# Nanobody mutations at the surface of a VapC family toxin

The target is a VapC family toxin from a type II toxin-antitoxin system of Oscillatoriales, possibly a single domain of the full protein. The binder is a nanobody of 125 residues.

Target sequence: MQALLDTNAFLFWTTNDLKLSSAARNLISNRQNEIFFSIVSAWEIVIKAQISKLSLPDSPEIYIPSRVSYYGFTPLEITMKDVLQIWHLETHHNDPFDRLLIAQAIVNNLPIITADSKFYLYDVTVIW

Starting nanobody sequence: QVQLVESGGGVVQPGRSLRLSCAASGSTSSIKASGWYRQAPGKQRELVASIFTADGETNYADSVKGRFTISRDNSKNTMYLQMNSLKPEDTAVYYCYAVGRDEDSPYPGVYKRYWGQGTQVTVSS

Computed backbone of the complex, before any changes:
């Protein structure tokens, strides 16, 4: 099974946080599954660390590549098609990182691993 | 699986009201969200209204705010869309949807959208 992590799901997994659902944990831990990590989430993490809204044990330039590599996550690049897909999204919330993640999920036909109930408002499969 | 059946569509004059119903059956206890989309000829489907199961929070498209109201009757597993002050621009096929567990998935916690067949609403003088 292929799935896309949202930013918080990545952070919950890499910090072994109990807020990660058992369904999400079981999916991510199964080595038969391909788990994508979006460059959008990397960007969000960098911004939050720079403005001191996120504390990490290392700088983001060490933390992100090391965890992506260690857990075998597949980086998902941002494409023009992903960005232009945002134009077709309903206006349910204003978070630009979430909107681009949703656009990527739609374009790549990927379920998204997220605890955010607002994702149910979009035409995407949700895992939690 | 979740099955959805719409009813209540029809032809009405501008300024009148209609109430759409969406009856849910099957795995209804798994429903996390439900709502209505509409599709006019030659246009893409657009969200009209939605309601979350957990807290009852609702969302509306700007074009219908103040005129349409979404509600639920849990005893009947039925969702409603009250459409007041109807305009010709509201003419469309209205589809109900629900987000419920994907019972074909071997993984627990996978949710997908289920769709009804659609009901025609026509607003004309």
């Amino acid at each position: 099974m292929q799935a896309l992590l949202d930013t918080n799901a990545f952070l919950f997994w890499t910090t072994n946080d109990l807020k990660l659902s058992s369904a999400a944990r079981n999916l991510i831990s199964n080595r038969q599954n391909e788990i994508f990590f979006s460059i959008v989430s990397a960007w969000e993490i960098v911004i939050k660390a720079q403005i001191s809204k996120l504390s990490l044990p290392d700088s983001p330039e060490i933390y992100i590549p090391s965890r992506v590599s260690y857990y075998g996550f597949t980086p998902l690049e941002i494409t023009m098609k992903d960005v232009l897909q945002i134009w077709h999204l309903e206006t349910h919330h204003n978070d630009p990182f979430d909107r681009l993640l949703i656009a990527q999920a739609i374009v790549n036909n990927l379920p998204i691993i997220t605890a955010d109930s607002k994702f149910y408002l979009y035409d995407v499969t949700v895992i939690w | 699986q979740v099955q959805l059946v719409e009813s209540g569509g029809g032809v009405v004059q501008p300024g009148r009201s209609l109430r759409l119903s969406c009856a849910a059956s099957g795995s209804t206890s798994s429903i996390k969200a439900s709502g209505w989309y509409r599709q006019a000829p030659g246009k893409q489907r657009e969200l009209v209204a939605s309601i979350f199961t957990a807290d009852g929070e609702t969302n509306y498209a700007d074009s219908v705010k103040g005129r349409f109201t979404i509600s639920r009757d849990n005893s009947k597993n039925t969702m409603y869309l009250q459409m007041n002050s109807l305009k010709p621009e509201d003419t469309a096929v209205y589809y109900c949807y629900a987000v419920g567990r994907d019972e074909d998935s071997p993984y627990p916690g996978v949710y997908k959208r289920y769709w009804g067949q659609g009901t025609q609403v026509t607003v004309s003088s």

The site centers on the target's C-terminal stretch, where Ser117, Lys118, Tyr120 and Leu121 lie in a helix and Tyr122 through Trp128 follow in a loop. It also takes in helical Ala23 and Leu27 and the loop residues Met1, Glu90 and His92. Numbering is sequential along each chain and follows no antibody scheme.

All structures and binding outcomes here are computed, and none is measured. Each step mutates the current lead, initially the starting nanobody, and is compared with it.

## Step 1: alanine 33 to arginine

Changing alanine 33 to arginine, in CDR1, is predicted to be strongly deleterious. The alanine rests against the target's Tyr120, whereas the variant yields no reliable model of the complex. A long, charged side chain is probably hard to accommodate beside this aromatic ring and the neighboring Leu121.

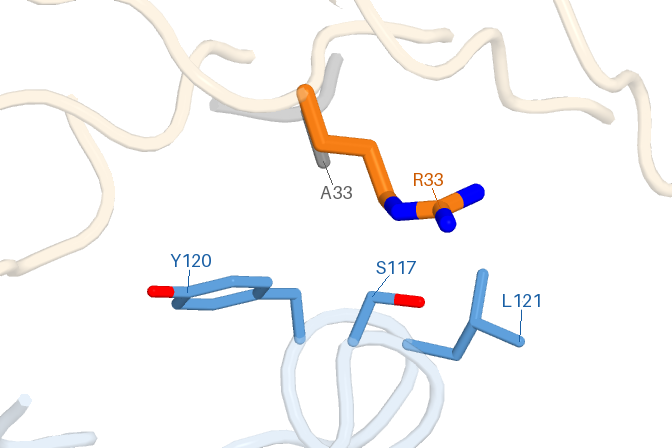
Alanine 33 to arginine near the target's Ser117, Tyr120 and Leu121, with the old side chain gray, the new one orange and target residues blue. These views use one predicted model apiece and draw its polar contacts as dashes; the discussion ignores those that don't recur across predictions.

## Step 2: tyrosine 111 to asparagine

With tyrosine 111 changed to asparagine in CDR3, the design comes out far behind in the prediction. The tyrosine lies against the target's Tyr120, and its backbone hydrogen-bonds to the backbone of the target's Val126. The variant cannot be placed with confidence. Asparagine could make the same backbone bond, so the missing aromatic ring is the likelier cause.

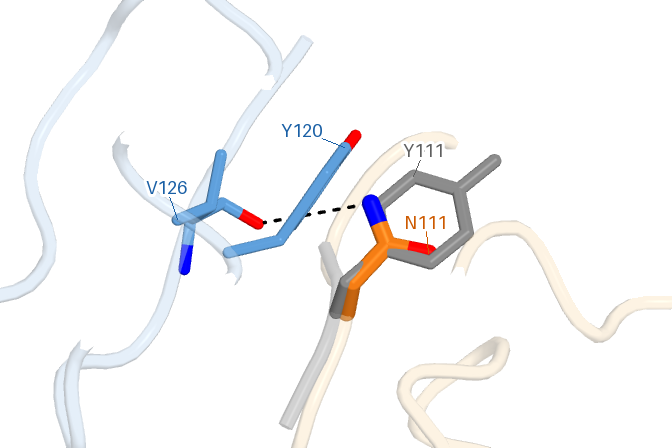
Tyrosine 111 to asparagine, with the target's Tyr120 and Val126.

## Step 3: glycine 109 to aspartate

The CDR3 mutation of glycine 109 to aspartate is predicted to be highly deleterious. The glycine forms a main-chain hydrogen bond with the target's Trp128, and no dependable binding geometry emerges for the aspartate. Where two backbones approach this closely, a side chain may crowd the target or restrict the shape of the loop.

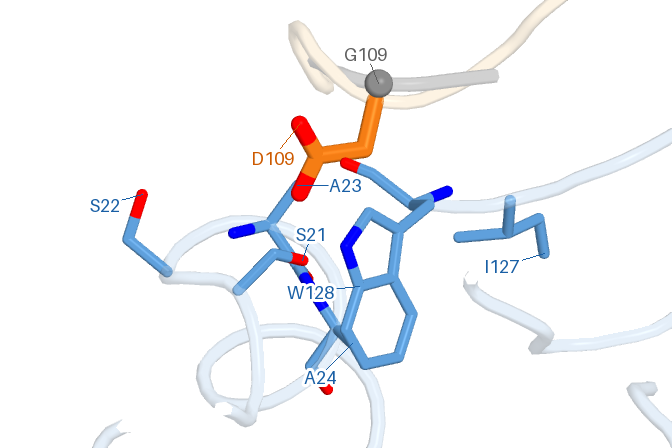
Glycine 109 to aspartate, laid onto the earlier design's pose near the target's Ala23, Ile127 and Trp128.

## Step 4: valine 110 to arginine

Replacing valine 110 with arginine, also in CDR3, puts the design far behind in the prediction. The valine makes nonpolar contact with the target's Met1 and Ile127, while the variant's placement is uncertain. A compact hydrophobic group plausibly suits this patch better than a long, charged one.

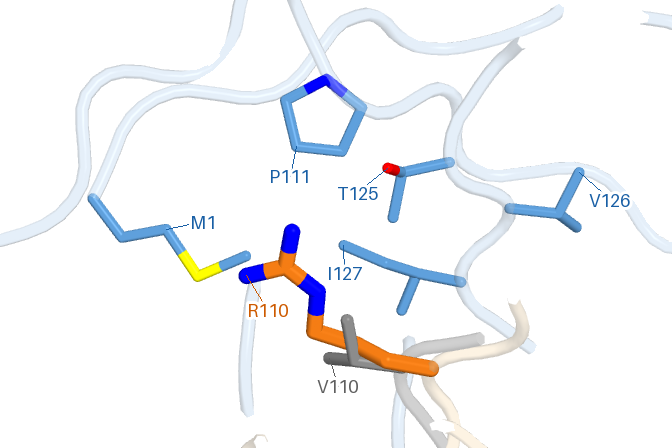
Valine 110 to arginine, with the target's Met1, Thr125, Val126 and Ile127.

## Step 5: valine 110 to methionine and arginine 113 to glutamate

Together, valine 110 to methionine and arginine 113 to glutamate are predicted to be strongly deleterious, and the complex is not reliably modelled. In the current lead, CDR3's Arg113 hydrogen-bonds to the target backbone at Tyr120, Leu121 and Tyr122 and lies against Tyr122 and Asp123. Glutamate cannot donate those bonds and may repel Asp123. Methionine keeps position 110 hydrophobic but changes its shape against the target's Met1 and Ile127, so either mutation could contribute.

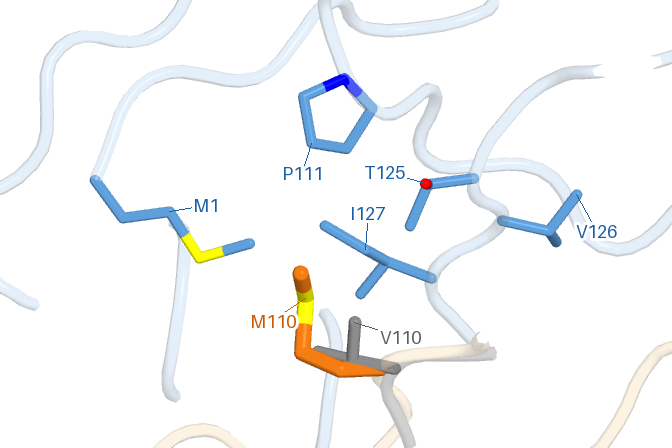
Valine 110 to methionine, laid onto the earlier design's pose near the target's Met1, Val126 and Ile127.

## Step 6: proline 108 to glycine

Changing proline 108 to glycine in CDR3 is predicted to be beneficial, and this variant becomes the current lead. Both residues only graze the target's Ala23, so their contacts do not explain the gain. One possibility is that removing proline's rigid ring lets the neighboring binder residues settle more easily against the target.

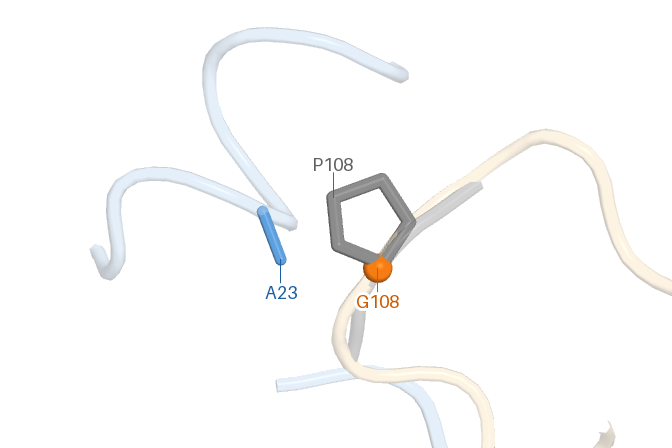
Proline 108 to glycine, with the target's Ala23.

## Step 7: tyrosine 111 to glutamate

The variant with tyrosine 111 changed to glutamate comes out far behind the current lead in the prediction. The tyrosine's ring contact with the target's Tyr120 and backbone bond to Val126 give way to an uncertain arrangement. As with asparagine, a polar, nonaromatic side chain appears unable to stand in for the ring.

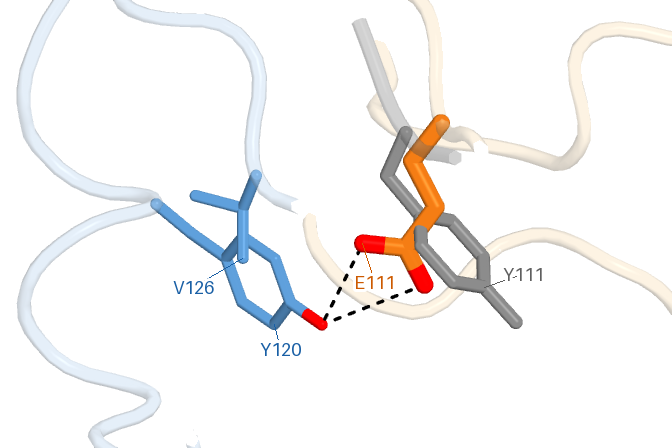
Tyrosine 111 to glutamate, with the target's Tyr120 and Val126.

## Step 8: valine 99 to glutamate

Valine 99 to glutamate, near the start of CDR3, is predicted to be severely deleterious. The valine is another of the side chains gathered around the target's Tyr120, and the variant has no trustworthy docked structure. Glutamate is both longer and charged, and this step cannot tell which property matters more.

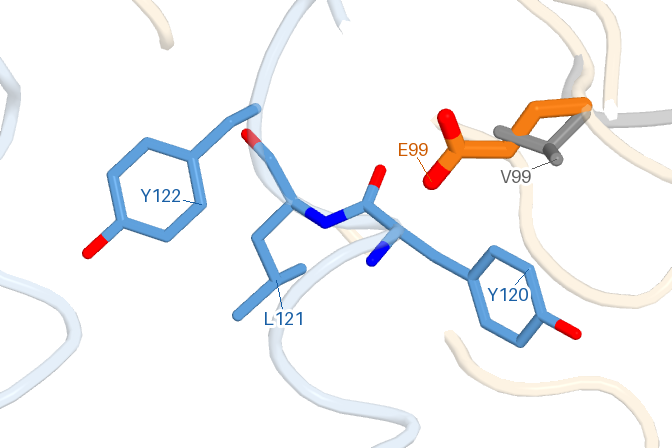
Valine 99 to glutamate, laid onto the earlier design's pose near the target's Tyr120, Leu121 and Tyr122.

## Step 9: tyrosine 107 to glutamate and tyrosine 111 to phenylalanine

Combining tyrosine 107 to glutamate with tyrosine 111 to phenylalanine, both in CDR3, leaves the design behind in the prediction. In the current lead, Tyr107 lies against the target's Met1 and Leu27 and hydrogen-bonds to its Asn30 and Asn33. Glutamate gives these up and merely brushes the target's Ala23 and Asn26.

Phe111 keeps both the ring contact with the target's Tyr120 and the backbone bond to Val126. The contacts therefore point to position 107 as the source of the loss, although neither mutation is tested alone.

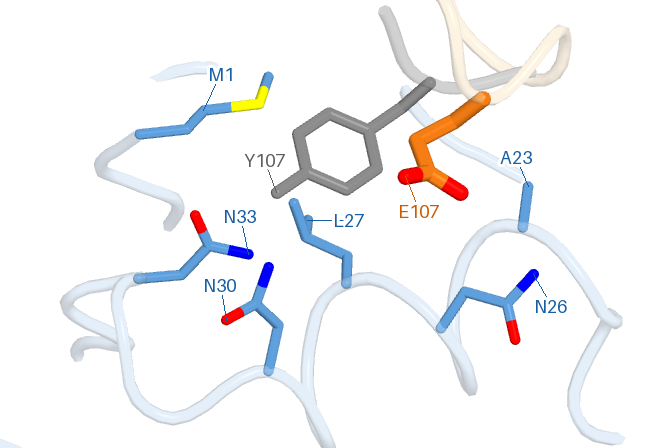
Tyrosine 107 to glutamate, with the target's Met1, Ala23, Asn26, Leu27, Asn30 and Asn33.

## Step 10: tyrosine 107 to histidine

Tyrosine 107 to histidine is predicted to be neutral, and the current lead is kept. The smaller ring still meets the target's Met1 and Leu27 but forms no hydrogen bonds to its Asn30 and Asn33. The binder's Arg113 also loses its bond to the target's Tyr120 backbone. This suggests that the nonpolar contact at position 107 matters more than the bonds to the asparagines.

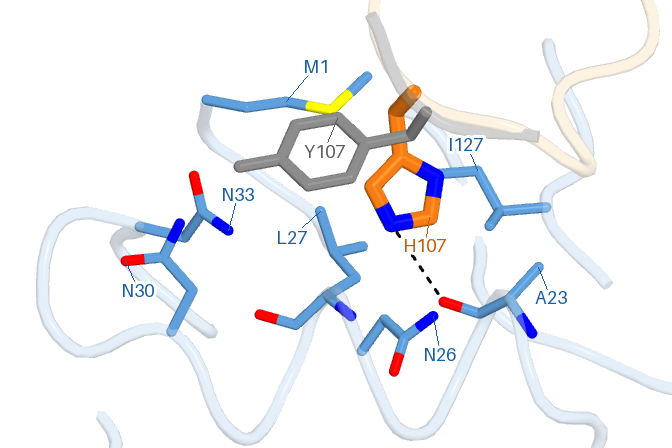
Tyrosine 107 to histidine, with the target's Met1, Leu27, Asn30 and Asn33.

## Step 11: serine 50 to glutamate and glycine 109 to glutamine

The pairing of serine 50 to glutamate with glycine 109 to glutamine comes out far behind in the prediction. Ser50, in CDR2, makes only marginal contact with the target's Leu121, while Gly109 bonds to the backbone of the target's Trp128. The variant is not docked with confidence. A side chain at position 109 may again interfere, but a new charge near a leucine could also be costly, and the effects cannot be separated.

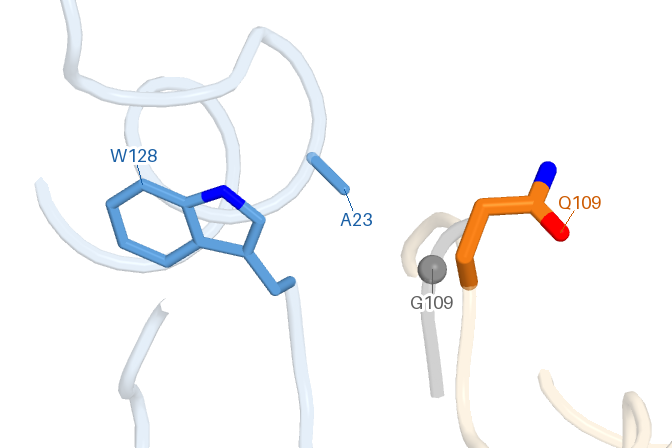
Glycine 109 to glutamine, with the target's Ala23 and Trp128.

## Step 12: tyrosine 107 to glutamine

With tyrosine 107 changed to glutamine, the design comes out ahead in the prediction and becomes the current lead. Glutamine preserves the contact with the target's Met1 and Leu27, and trades the bonds to its Asn30 and Asn33 for one to the backbone of its Ala23.

An aromatic ring thus seems unnecessary here. Glutamine's neutral amide can donate a hydrogen bond to a backbone carbonyl, which the similarly sized glutamate cannot, and this may account for the gain.

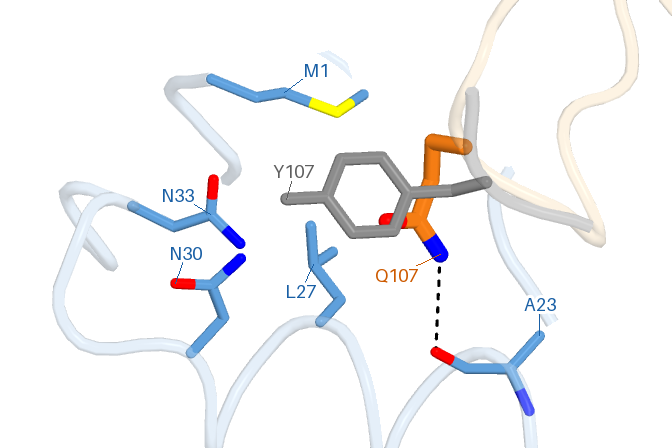
Tyrosine 107 to glutamine, with the target's Met1, Ala23, Leu27, Asn30 and Asn33.

## Step 13: alanine 33 to leucine and aspartate 104 to glutamate

Alanine 33 to leucine together with aspartate 104 to glutamate is predicted to be strongly beneficial, and both are carried forward. By this stage the alanine makes only slight contact with the target's Tyr120, whereas leucine fits against both Tyr120 and Leu121. Position 104, in CDR3, has no persistent target contact with either side chain. The framework residue Leu47 loses its contact with the target's His92.

Added hydrophobic contact at position 33 is the likely explanation, though no variant isolates it. Set beside the arginine result, it suggests room for a larger side chain if that side chain is nonpolar.

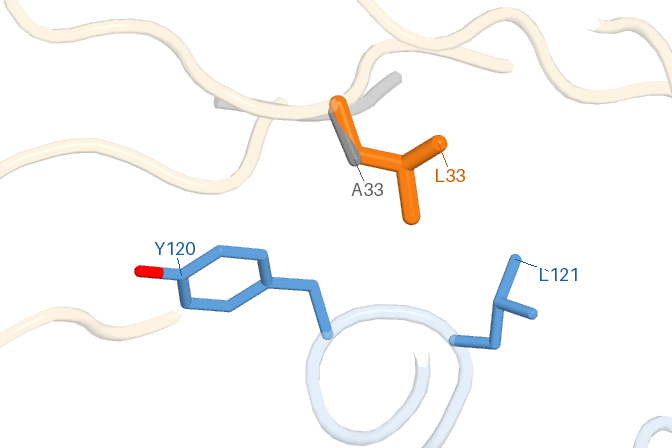
Alanine 33 to leucine, with the target's Tyr120 and Leu121.

## Step 14: valine 99 to leucine

Changing valine 99 to leucine is predicted to be strongly deleterious. Leucine still contacts the target's Tyr120, but the interface changes elsewhere. The binder's Arg113 gains hydrogen bonds to the target backbone at Tyr120 and Tyr122 and a salt bridge with Asp123. Meanwhile, framework Tyr37 loses its hydrogen bond and side-chain contact with the target's Glu90, and Gln107 loses its bond to the target's Ala23.

The longer side chain may shift the nanobody at a cost the new bonds do not repay. Since glutamate also fares badly, valine's compact shape appears important.

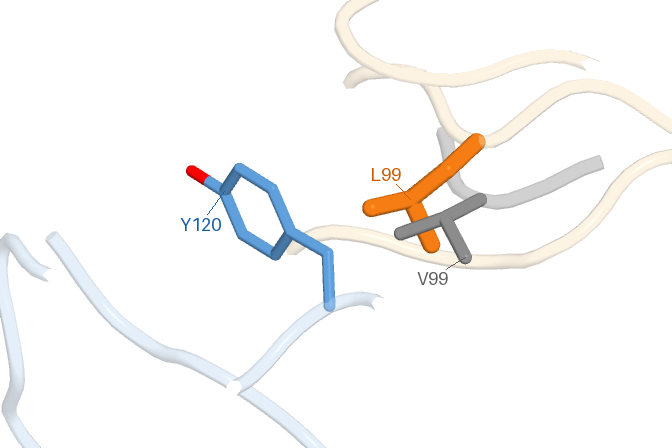
Valine 99 to leucine, with the target's Tyr120.

## Step 15: glycine 109 to aspartate

Introduced into the current lead, glycine 109 to aspartate comes out far behind in the prediction, as it does in step 3. This time the contacts can be read: aspartate keeps the main-chain bond to the target's Trp128 and presses against Ala23 and Trp128, while the binder's Gln107 loses its bond to Ala23. The added side chain probably disturbs the local fit, so more contact need not mean better predicted binding.

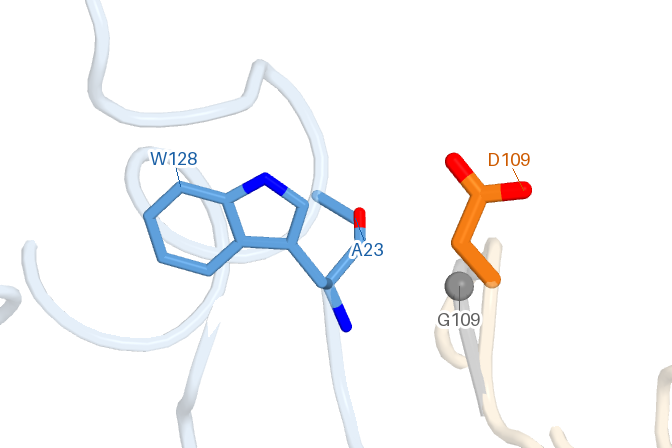
Glycine 109 to aspartate, with the target's Ala23 and Trp128.

## The final design and the target's preferences

The best design is the one from step 13, which comes out far ahead of the starting nanobody in the prediction and has a confidently modelled interface. It carries alanine 33 to leucine, aspartate 104 to glutamate, tyrosine 107 to glutamine and proline 108 to glycine.

Final nanobody sequence: QVQLVESGGGVVQPGRSLRLSCAASGSTSSIKLSGWYRQAPGKQRELVASIFTADGETNYADSVKGRFTISRDNSKNTMYLQMNSLKPEDTAVYYCYAVGRDEESPQGGVYKRYWGQGTQVTVSS

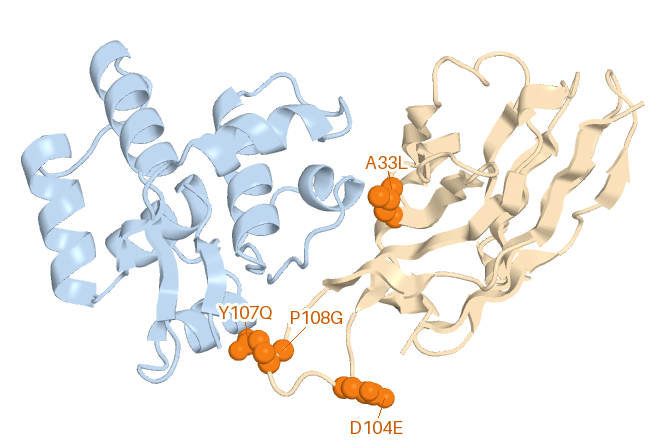
The final complex, with the target pale blue, the binder pale orange and the side chains that differ from the start as orange spheres.

The predictions favor a largely nonpolar cluster around the target's Tyr120 and Leu121: leucine at binder position 33 (tested only alongside Glu104), compact valine at 99 and an aromatic ring at 111. The binder's Lys32 and Phe52 add to this patch and its Tyr37 bonds to the target's Glu90, though these positions are never varied.

Along the target's C-terminal stretch, the predictions favor keeping the backbone bonds from binder residues 109 and 111 to Trp128 and Val126. They also support retaining Val110 against the target's Ile127 and Arg113 beside its Leu121 backbone and Asp123. Near the target's Met1, Ala23 and Leu27, they prefer a neutral hydrogen-bond donor, glutamine, at 107, followed by glycines at 108 and 109.

The changes to avoid, on these predictions, are arginine at 33 or 110, a longer side chain at 99, a polar nonaromatic residue at 111 and an added side chain at 109. Glutamate at 50, 107 or 113 is also suspect, though each is seen only alongside another mutation.